# Fitting a helical minibinder to dUTP diphosphatase

How do you grip a surface that is part oily and part polar? This site on dUTP diphosphatase mixes aliphatic and aromatic side chains with charged groups and exposed loop backbone. A binder has to cover the nonpolar patches while finding partners for the polar atoms it buries.

Target sequence: MKTRGFEVVKTENRKFAAETISLPLRGDKGSAGYDFFSNETVDIAPLKQHIFWTDVKSYMLEDEVLKVYIRSSVGIKKGLVLSNGTGIIDASYYNNPGNDGNIGIAIRNQSGENVRVEKGERIAQGIFEKYLLADEDNVANEARIGGVGSTGR

Starting binder, 80 residues: MLTEEEFDRHLRYFRRLAEAKGKPQFAELFEDDDPEKALEDFLAFFPGDAEAHRIFAKLKQNPEDLRRFKEALRAFLRSQ

Backbone model:
């Protein structure tokens, strides 16, 4: 029985089919985060962003989330940030019909210079966490609405 | 092929997603002429939105719907 982990997405959903995909790894036994690797060498122009497709999907328990953070090695040293702040990967993303759960890490270059990320470089880290629900936990009913929640129409 | 009502409803949904995260950051994703790439890159920002991914899967079933959708969303993202 699987509880949480990483898998390579189905062949048809891979962006890097010719590459051997490295599943996220912790740097050592004391690290909380699983390092995600770049599958490509890319230059990111000033103020532009790049989507680093990992070809990795993640499974977890229903009450867990995978939070994705920029690594200090590319954040501090290269001036790169996650375009959307902290990434939130839900259990429902795994095996979704659109892209099989392929995790894409959007990174923006906030420096004034061109920044190169090399294939195999560690660009982000993921930490699995449990989360709690608020009282009167009201969710949007996807079956009733094809859009955002009932109040956000 | 989507009906016009379905297409418009799905497009409004994606427009709201873009607004929730800030429209300007998405415009550059739609600069080249690959509808599937543009929409998939956009959805990298919404990994927890099952409805968005279901809509994307449906759009991929018809190349013309996919192209039209990408172009309509691109136009919205470039508007003020």
């Amino acid at each position: 029985m699987k509880t949480r982990g990483f898998e390579v997405v189905k062949t048809e959903n891979r962006k890097f089919a010719a590459e051997t995909i490295s599943l996220p790894l912790r740097g050592d036994k004391g690290s909380a985060g699983y390092d995600f690797f770049s599958n490509e060498t890319v230059d990111i122009a000033p103020l532009k962003q790049h989507i680093f497709w990992t070809d990795v999907k993640s499974y977890m328990l229903e009450d867990e989330v995978l939070k994705v953070y920029i690594r200090s090695s590319v954040g501090i040293k290269k001036g790169l940030v996650l375009s959307n702040g902290t990434g939130i990967i839900d259990a429902s993303y795994y095996n979704n019909p659109g892209n099989d759960g392929n995790i894409g890490i959007a990174i923006r270059n906030q420096s004034g210079e061109n920044v190169r990320v090399e294939k195999g470089e560690r660009i982000a880290q993921g930490i699995f966490e449990k989360y709690l629900l608020a009282d009167e936990d009201n969710v949007a009913n996807e079956a009733r609405i094809g859009g955002v929640g009932s109040t956000g129409r | 092929m989507l009906t016009e009502e379905e297409f418009d409803r799905h497009l409004r949904y994606f427009r709201r997603l873009a607004e929730a995260k800030g429209k300007p950051q998405f415009a550059e994703l739609f600069e080249d002429d690959d509808p599937e790439k543009a929409l998939e890159d956009f959805l990298a920002f919404f990994p927890g939105d099952a409805e968005a991914h279901r809509i994307f899967a449906k759009l991929k079933q018809n190349p013309e719907d996919l192209r039209r959708f990408k172009e309509a969303l691109r136009a919205f993202l470039r508007s003020q």

All structures and binding changes here come from a computational model, with nothing measured. Each candidate is made from, and compared with, the template, meaning the best design so far. Substitutions always refer to the binder.

## Helix 2 and its neighbors

What does reversing a charge in helix 2 with E28R do? It is predicted to be strongly deleterious. The binder's Glu28 forms a salt bridge with target Arg108, rests against target Gln49 and hydrogen-bonds to its backbone. Arginine would set one positive charge against another, which may be why the model finds no reliable pose.

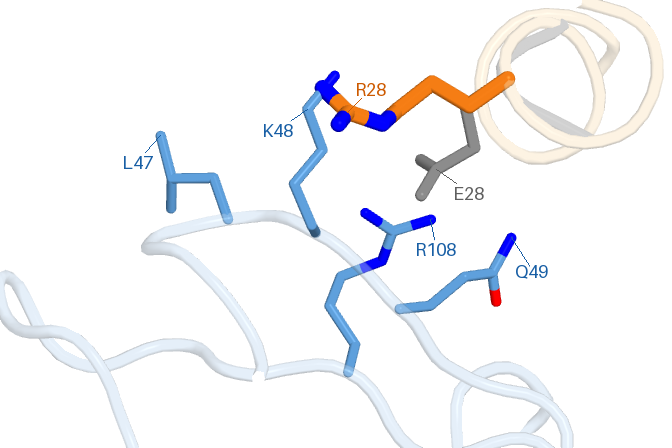
E28R overlaid on the template's pose near target Gln49 and Arg108, with the old side chain gray, the new one orange and target residues blue. The close-ups each come from a single predicted structure, whose polar contacts are dashed; the text follows the consensus of the predictions, so the two can differ.

How does E28V+D41E+P47G fare? Predicted binding is sharply reduced, and placement becomes uncertain. Valine cannot make the salt bridge. The other substitutions disturb the binder's Asp41, which touches target Ile51 and hydrogen-bonds to Trp53, and its Pro47, which lies on target Ile89 and Tyr93. Their separate effects cannot be read from this candidate.

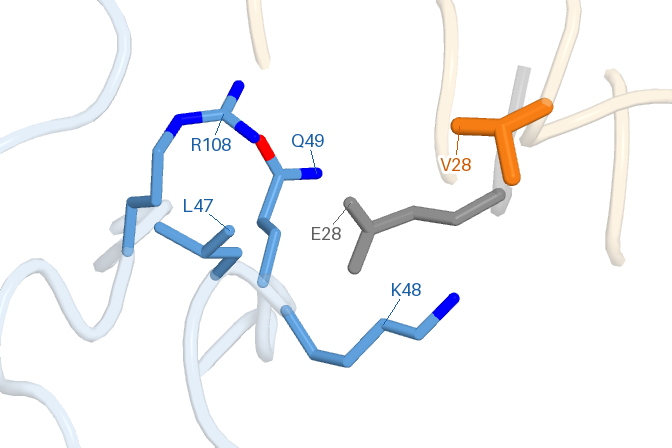
E28V beside target Lys48, Gln49 and Arg108.

Does Y13L, in helix 1, make a difference? It is predicted to be neutral. Neither tyrosine nor leucine keeps a steady contact with the target, so the starting design remains the template.

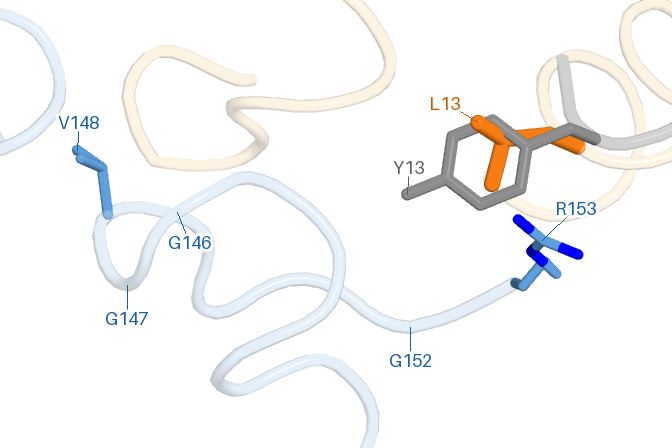
Y13L with target Val148, Gly152 and Arg153.

## The loop after helix 3 and the flanking helices

What happens with P47D? The candidate ranks far worse and has no dependable pose. Proline offers a rigid, nonpolar ring to target Ile89 and Tyr93. Aspartate probably pays a price for shedding water there, and it also loosens the binder's loop.

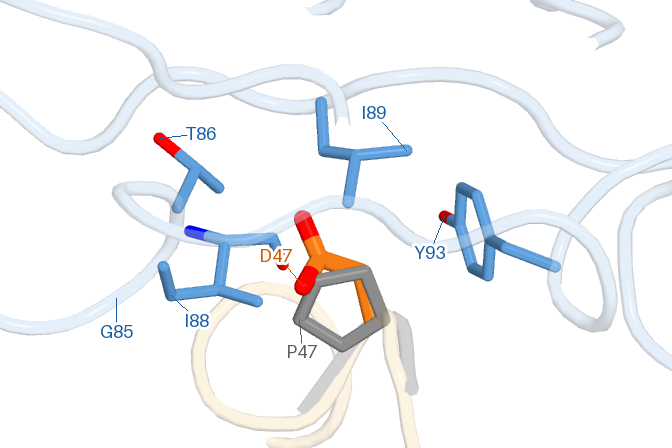
P47D near target Ile88, Ile89 and Tyr93.

Where does K21P+E28F+E40Q land? It comes out far behind in the prediction, in a different pose. The binder's Lys21 lay against target Asn84, whereas proline only grazes Asn141. Phe28 has a backbone hydrogen bond with target Gln49 and leans on Asn84 and Ala106, but forms no salt bridge. Gln40 loses the glutamate's salt bridge to target Lys15 and its packing on Trp53. The new contacts apparently fail to replace the old ones.

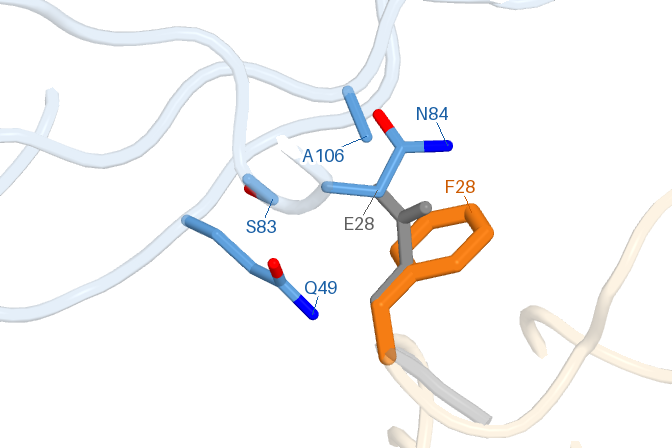
E28F, with the old binder overlaid on the new pose, near target Gln49, Asn84 and Ala106.

What about the modest changes in E31D+I55V+A57T? Together they are predicted to be harmful. Asp31 gives up a faint touch on target Lys48, and binder position 55 stays out of contact. Thr57 keeps alanine's packing on target Pro97 and adds hydrogen bonds to the Pro97 and Gly98 backbone. Meanwhile, the binder's Glu28 trades target Arg108 for Lys48 and stops packing on Gln49, a rearrangement that may outweigh the added bonds.

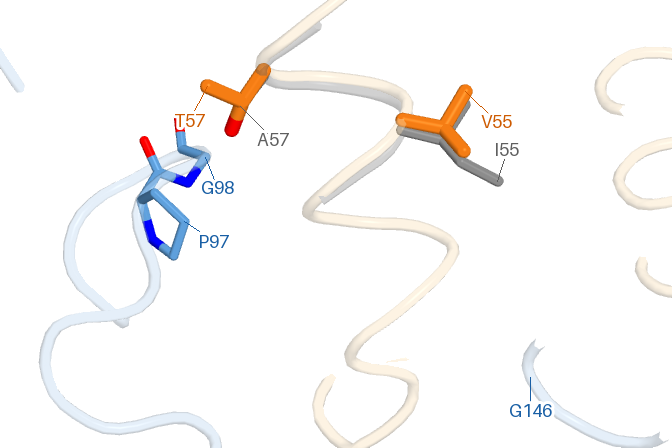
A57T and I55V with target Pro97, Gly98 and Gly146.

What does P47G do alone? Predicted binding is reduced. Glycine merely brushes target Ile88, Ile89, Asp90 and Tyr93, although the binder's Ala44 gains contact with target Ile51. The loss is smaller than with aspartate, suggesting that leaving this patch uncovered costs less than placing a charge on it.

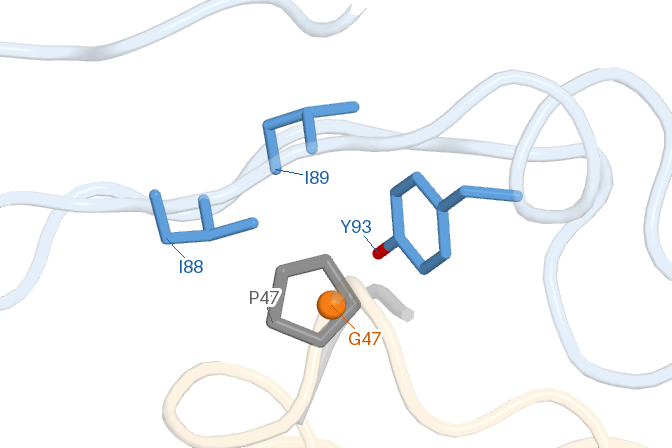
P47G beside target Ile88, Ile89 and Tyr93.

How does E40S, in helix 3, compare? It is predicted to be beneficial and becomes the template. Glutamate's salt bridge with target Lys15 and packing on Trp53 give way to a serine hydrogen bond with Lys15. The binder's Ala44 also gains contact with target Ile51. A shorter side chain may let the helix sit more snugly, so a salt bridge is not automatically the better choice.

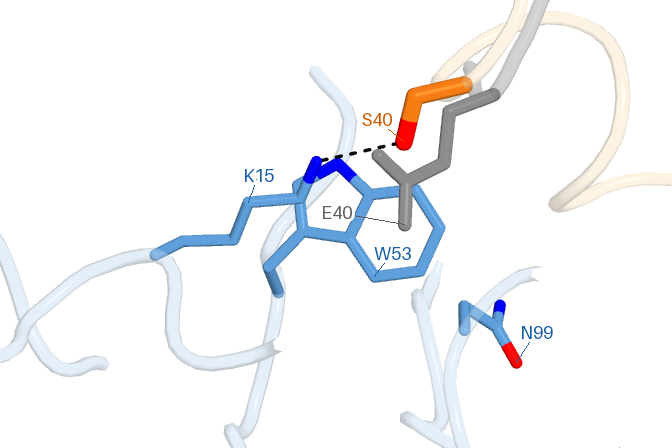
E40S with target Lys15, Trp53 and Asn99.

## Helix 4 and the target loop around Tyr93

Does A50R, in helix 4, change the ranking? Predicted binding is essentially unchanged, and the template stays. Alanine makes no steady contact, while arginine reaches the backbone of target Ser92, and the binder's Leu29 picks up packing on target Ile51. A hydrogen bond from such a flexible side chain may offer little over one to water.

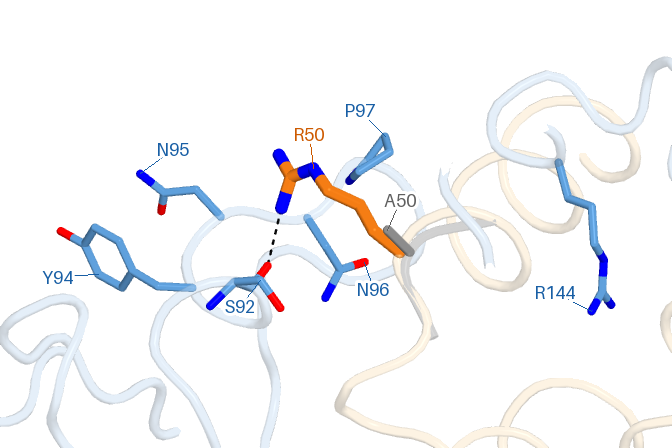
A50R near target Ser92, Tyr94 and Asn95.

And the combination A50R+H53F+R67Q? It ranks better, and all three substitutions enter the template. The binder's His53 packed on target Tyr93 and Asn96 and shared a backbone hydrogen bond with Gly98. Phenylalanine lacks that bond but spreads across Tyr93, Asn96, Gly98 and Asn99. Neither Arg50 nor Gln67 holds a steady contact here. The broader packing is a plausible source of the gain, though H53F is never tested alone.

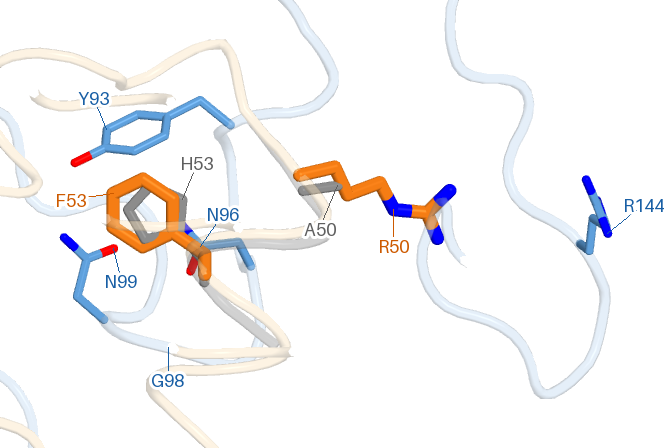
H53F and A50R with target Tyr93, Asn96, Gly98 and Asn99.

## Around the rim and across the central face

What is the effect of E51M, also in helix 4? It is predicted to be very harmful. Neither side chain steadily touches the target, so the contacts do not explain the loss.

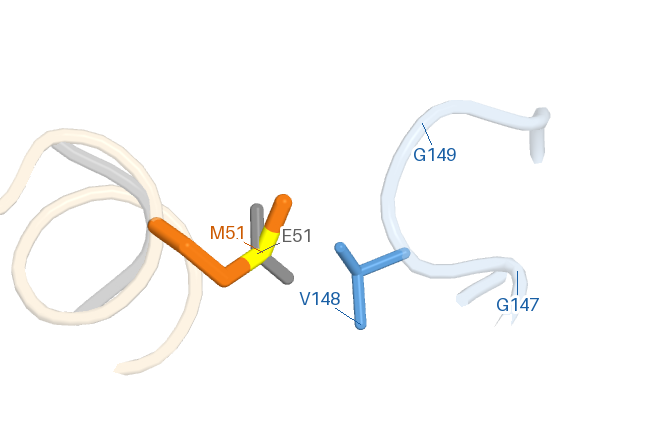
E51M with target Gly147, Val148 and Gly149.

How does H10L, back in helix 1, turn out? It ranks much worse, and the pose shifts. Histidine and leucine both lack a lasting target contact. An indirect effect on the arrangement of the binder's helices is possible, but that is conjecture.

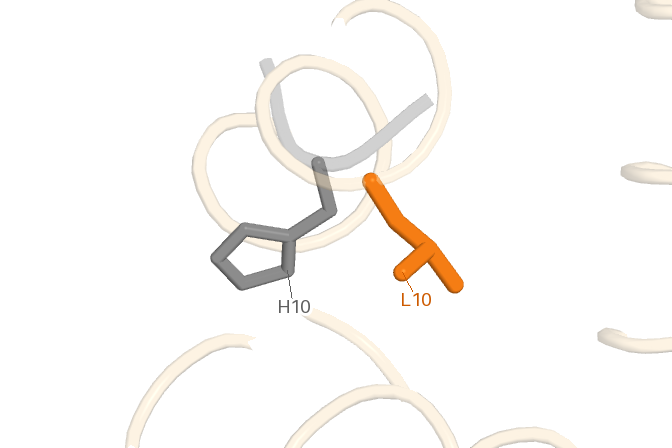
H10L, with the old binder overlaid on the new pose and no target residue close enough to draw.

What follows from F53E? Predicted binding is greatly reduced, with no trustworthy pose. The ring that covered target Tyr93, Asn96, Gly98 and Asn99 gives way to a flexible, charged side chain. Histidine and phenylalanine both sit here in the models, suggesting that a flat ring suits this surface.

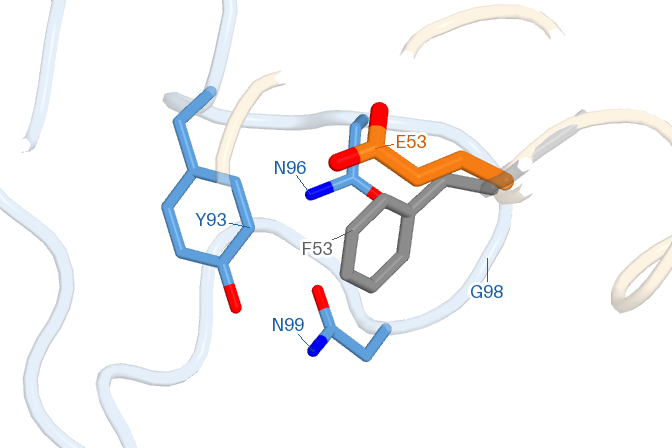
F53E with target Tyr93, Asn96, Gly98 and Asn99.

Does one extra methylene, D41E, matter? It is predicted to be severely deleterious, and the binder no longer docks convincingly. Aspartate fits against target Ile51 while hydrogen-bonding to Trp53. Glutamate has the same charge, so its longer reach is the likely problem.

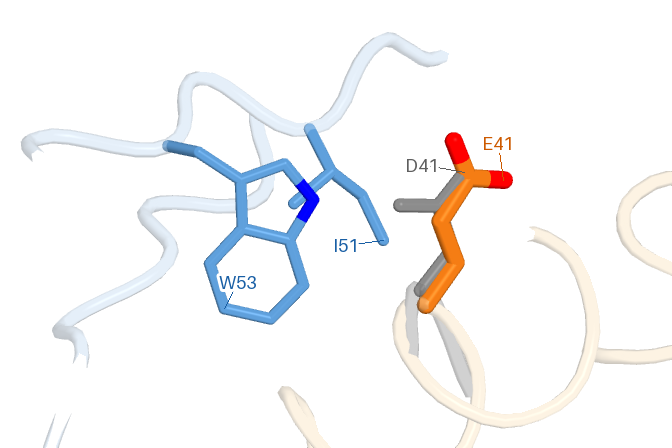
D41E beside target Ile51 and Trp53.

What comes of R9N+L29T+A57L? The candidate falls far behind in the prediction and lacks a credible pose. In the template, the binder's Arg9 has no steady contact, its Leu29 rests on target Gln49, and its Ala57 meets target Pro97. Threonine may weaken packing and leucine may crowd the target's loop, but neither effect is isolated.

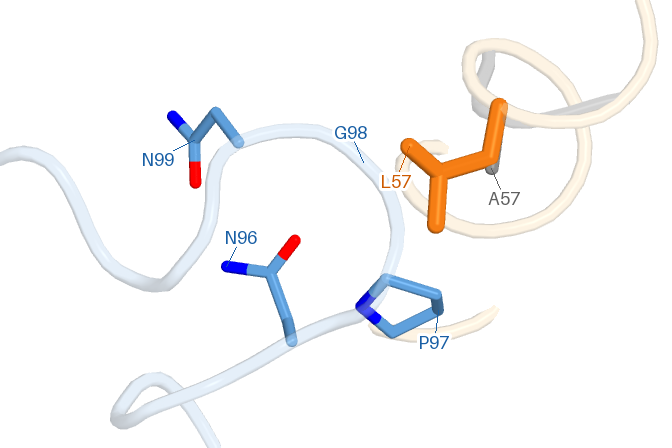
A57L overlaid on the template's pose near target Asn96, Pro97 and Gly98.

What does Y13H bring to helix 1? Predicted binding is improved, and this candidate becomes the template. The pose shifts, yet histidine, like tyrosine, makes no steady target contact. Leucine was neutral here in an earlier template, so simply removing the tyrosine may not be enough. The contacts leave the gain unexplained.

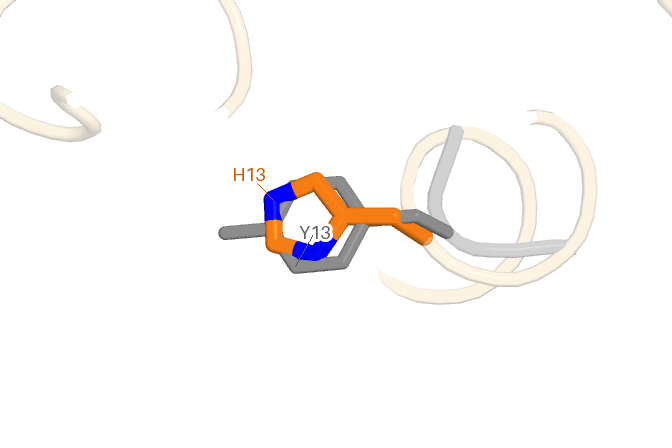
Y13H, with no target residue close enough to draw.

How does E28Y+P47L+A57Q rank? It is far worse in the prediction, with no secure pose. Tyrosine removes the charge that pairs with target Arg108, leucine replaces the rigid ring on target Ile89 and Tyr93, and glutamine adds bulk beside target Pro97. Any of these could contribute, and the template stands.

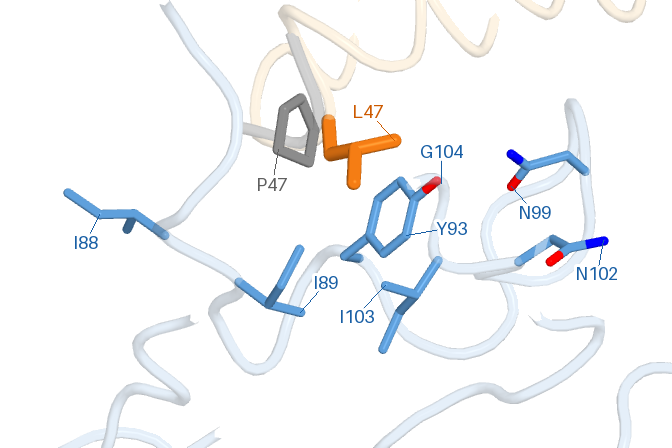
P47L overlaid on the template's pose near target Ile88, Ile89 and Tyr93.

## The interface as a whole

The best design carries Y13H+E40S+A50R+H53F+R67Q. It ranks far better than the start in predicted binding, and the model is confident in its interface.

Final binder: MLTEEEFDRHLRHFRRLAEAKGKPQFAELFEDDDPEKALSDFLAFFPGDREAFRIFAKLKQNPEDLQRFKEALRAFLRSQ

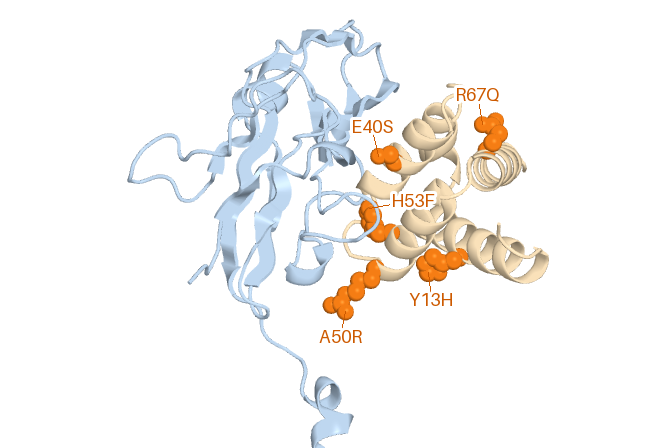
The final complex, with the target pale blue, the binder pale orange and side chains that differ from the start as orange spheres.

On the target's strands, the predictions favor glutamate at binder position 28, paired with target Arg108 and Gln49, and the short aspartate at 41, bonded to target Trp53. A small polar serine at 40 suits target Lys15. The binder's Ala44 and Phe45 cover target Ile51 and its surroundings, though neither is varied here.

Along the target's loops, they favor proline at binder position 47 against target Ile89 and Tyr93, and an aromatic ring at 53 over target Tyr93, Asn96, Gly98 and Asn99. Alanine at 57 remains the safest choice beside target Pro97, although larger residues appear only in combinations. The binder's Arg50 contacts target Ser92 in the final model but is neutral alone.

The predictions argue against a positive charge at binder position 28, a longer acid at 41, glycine at 47, and negative charge at 47 or 53. They also favor the binder's His10, His13 and Glu51, showing that residues without steady target contacts can still change predicted binding.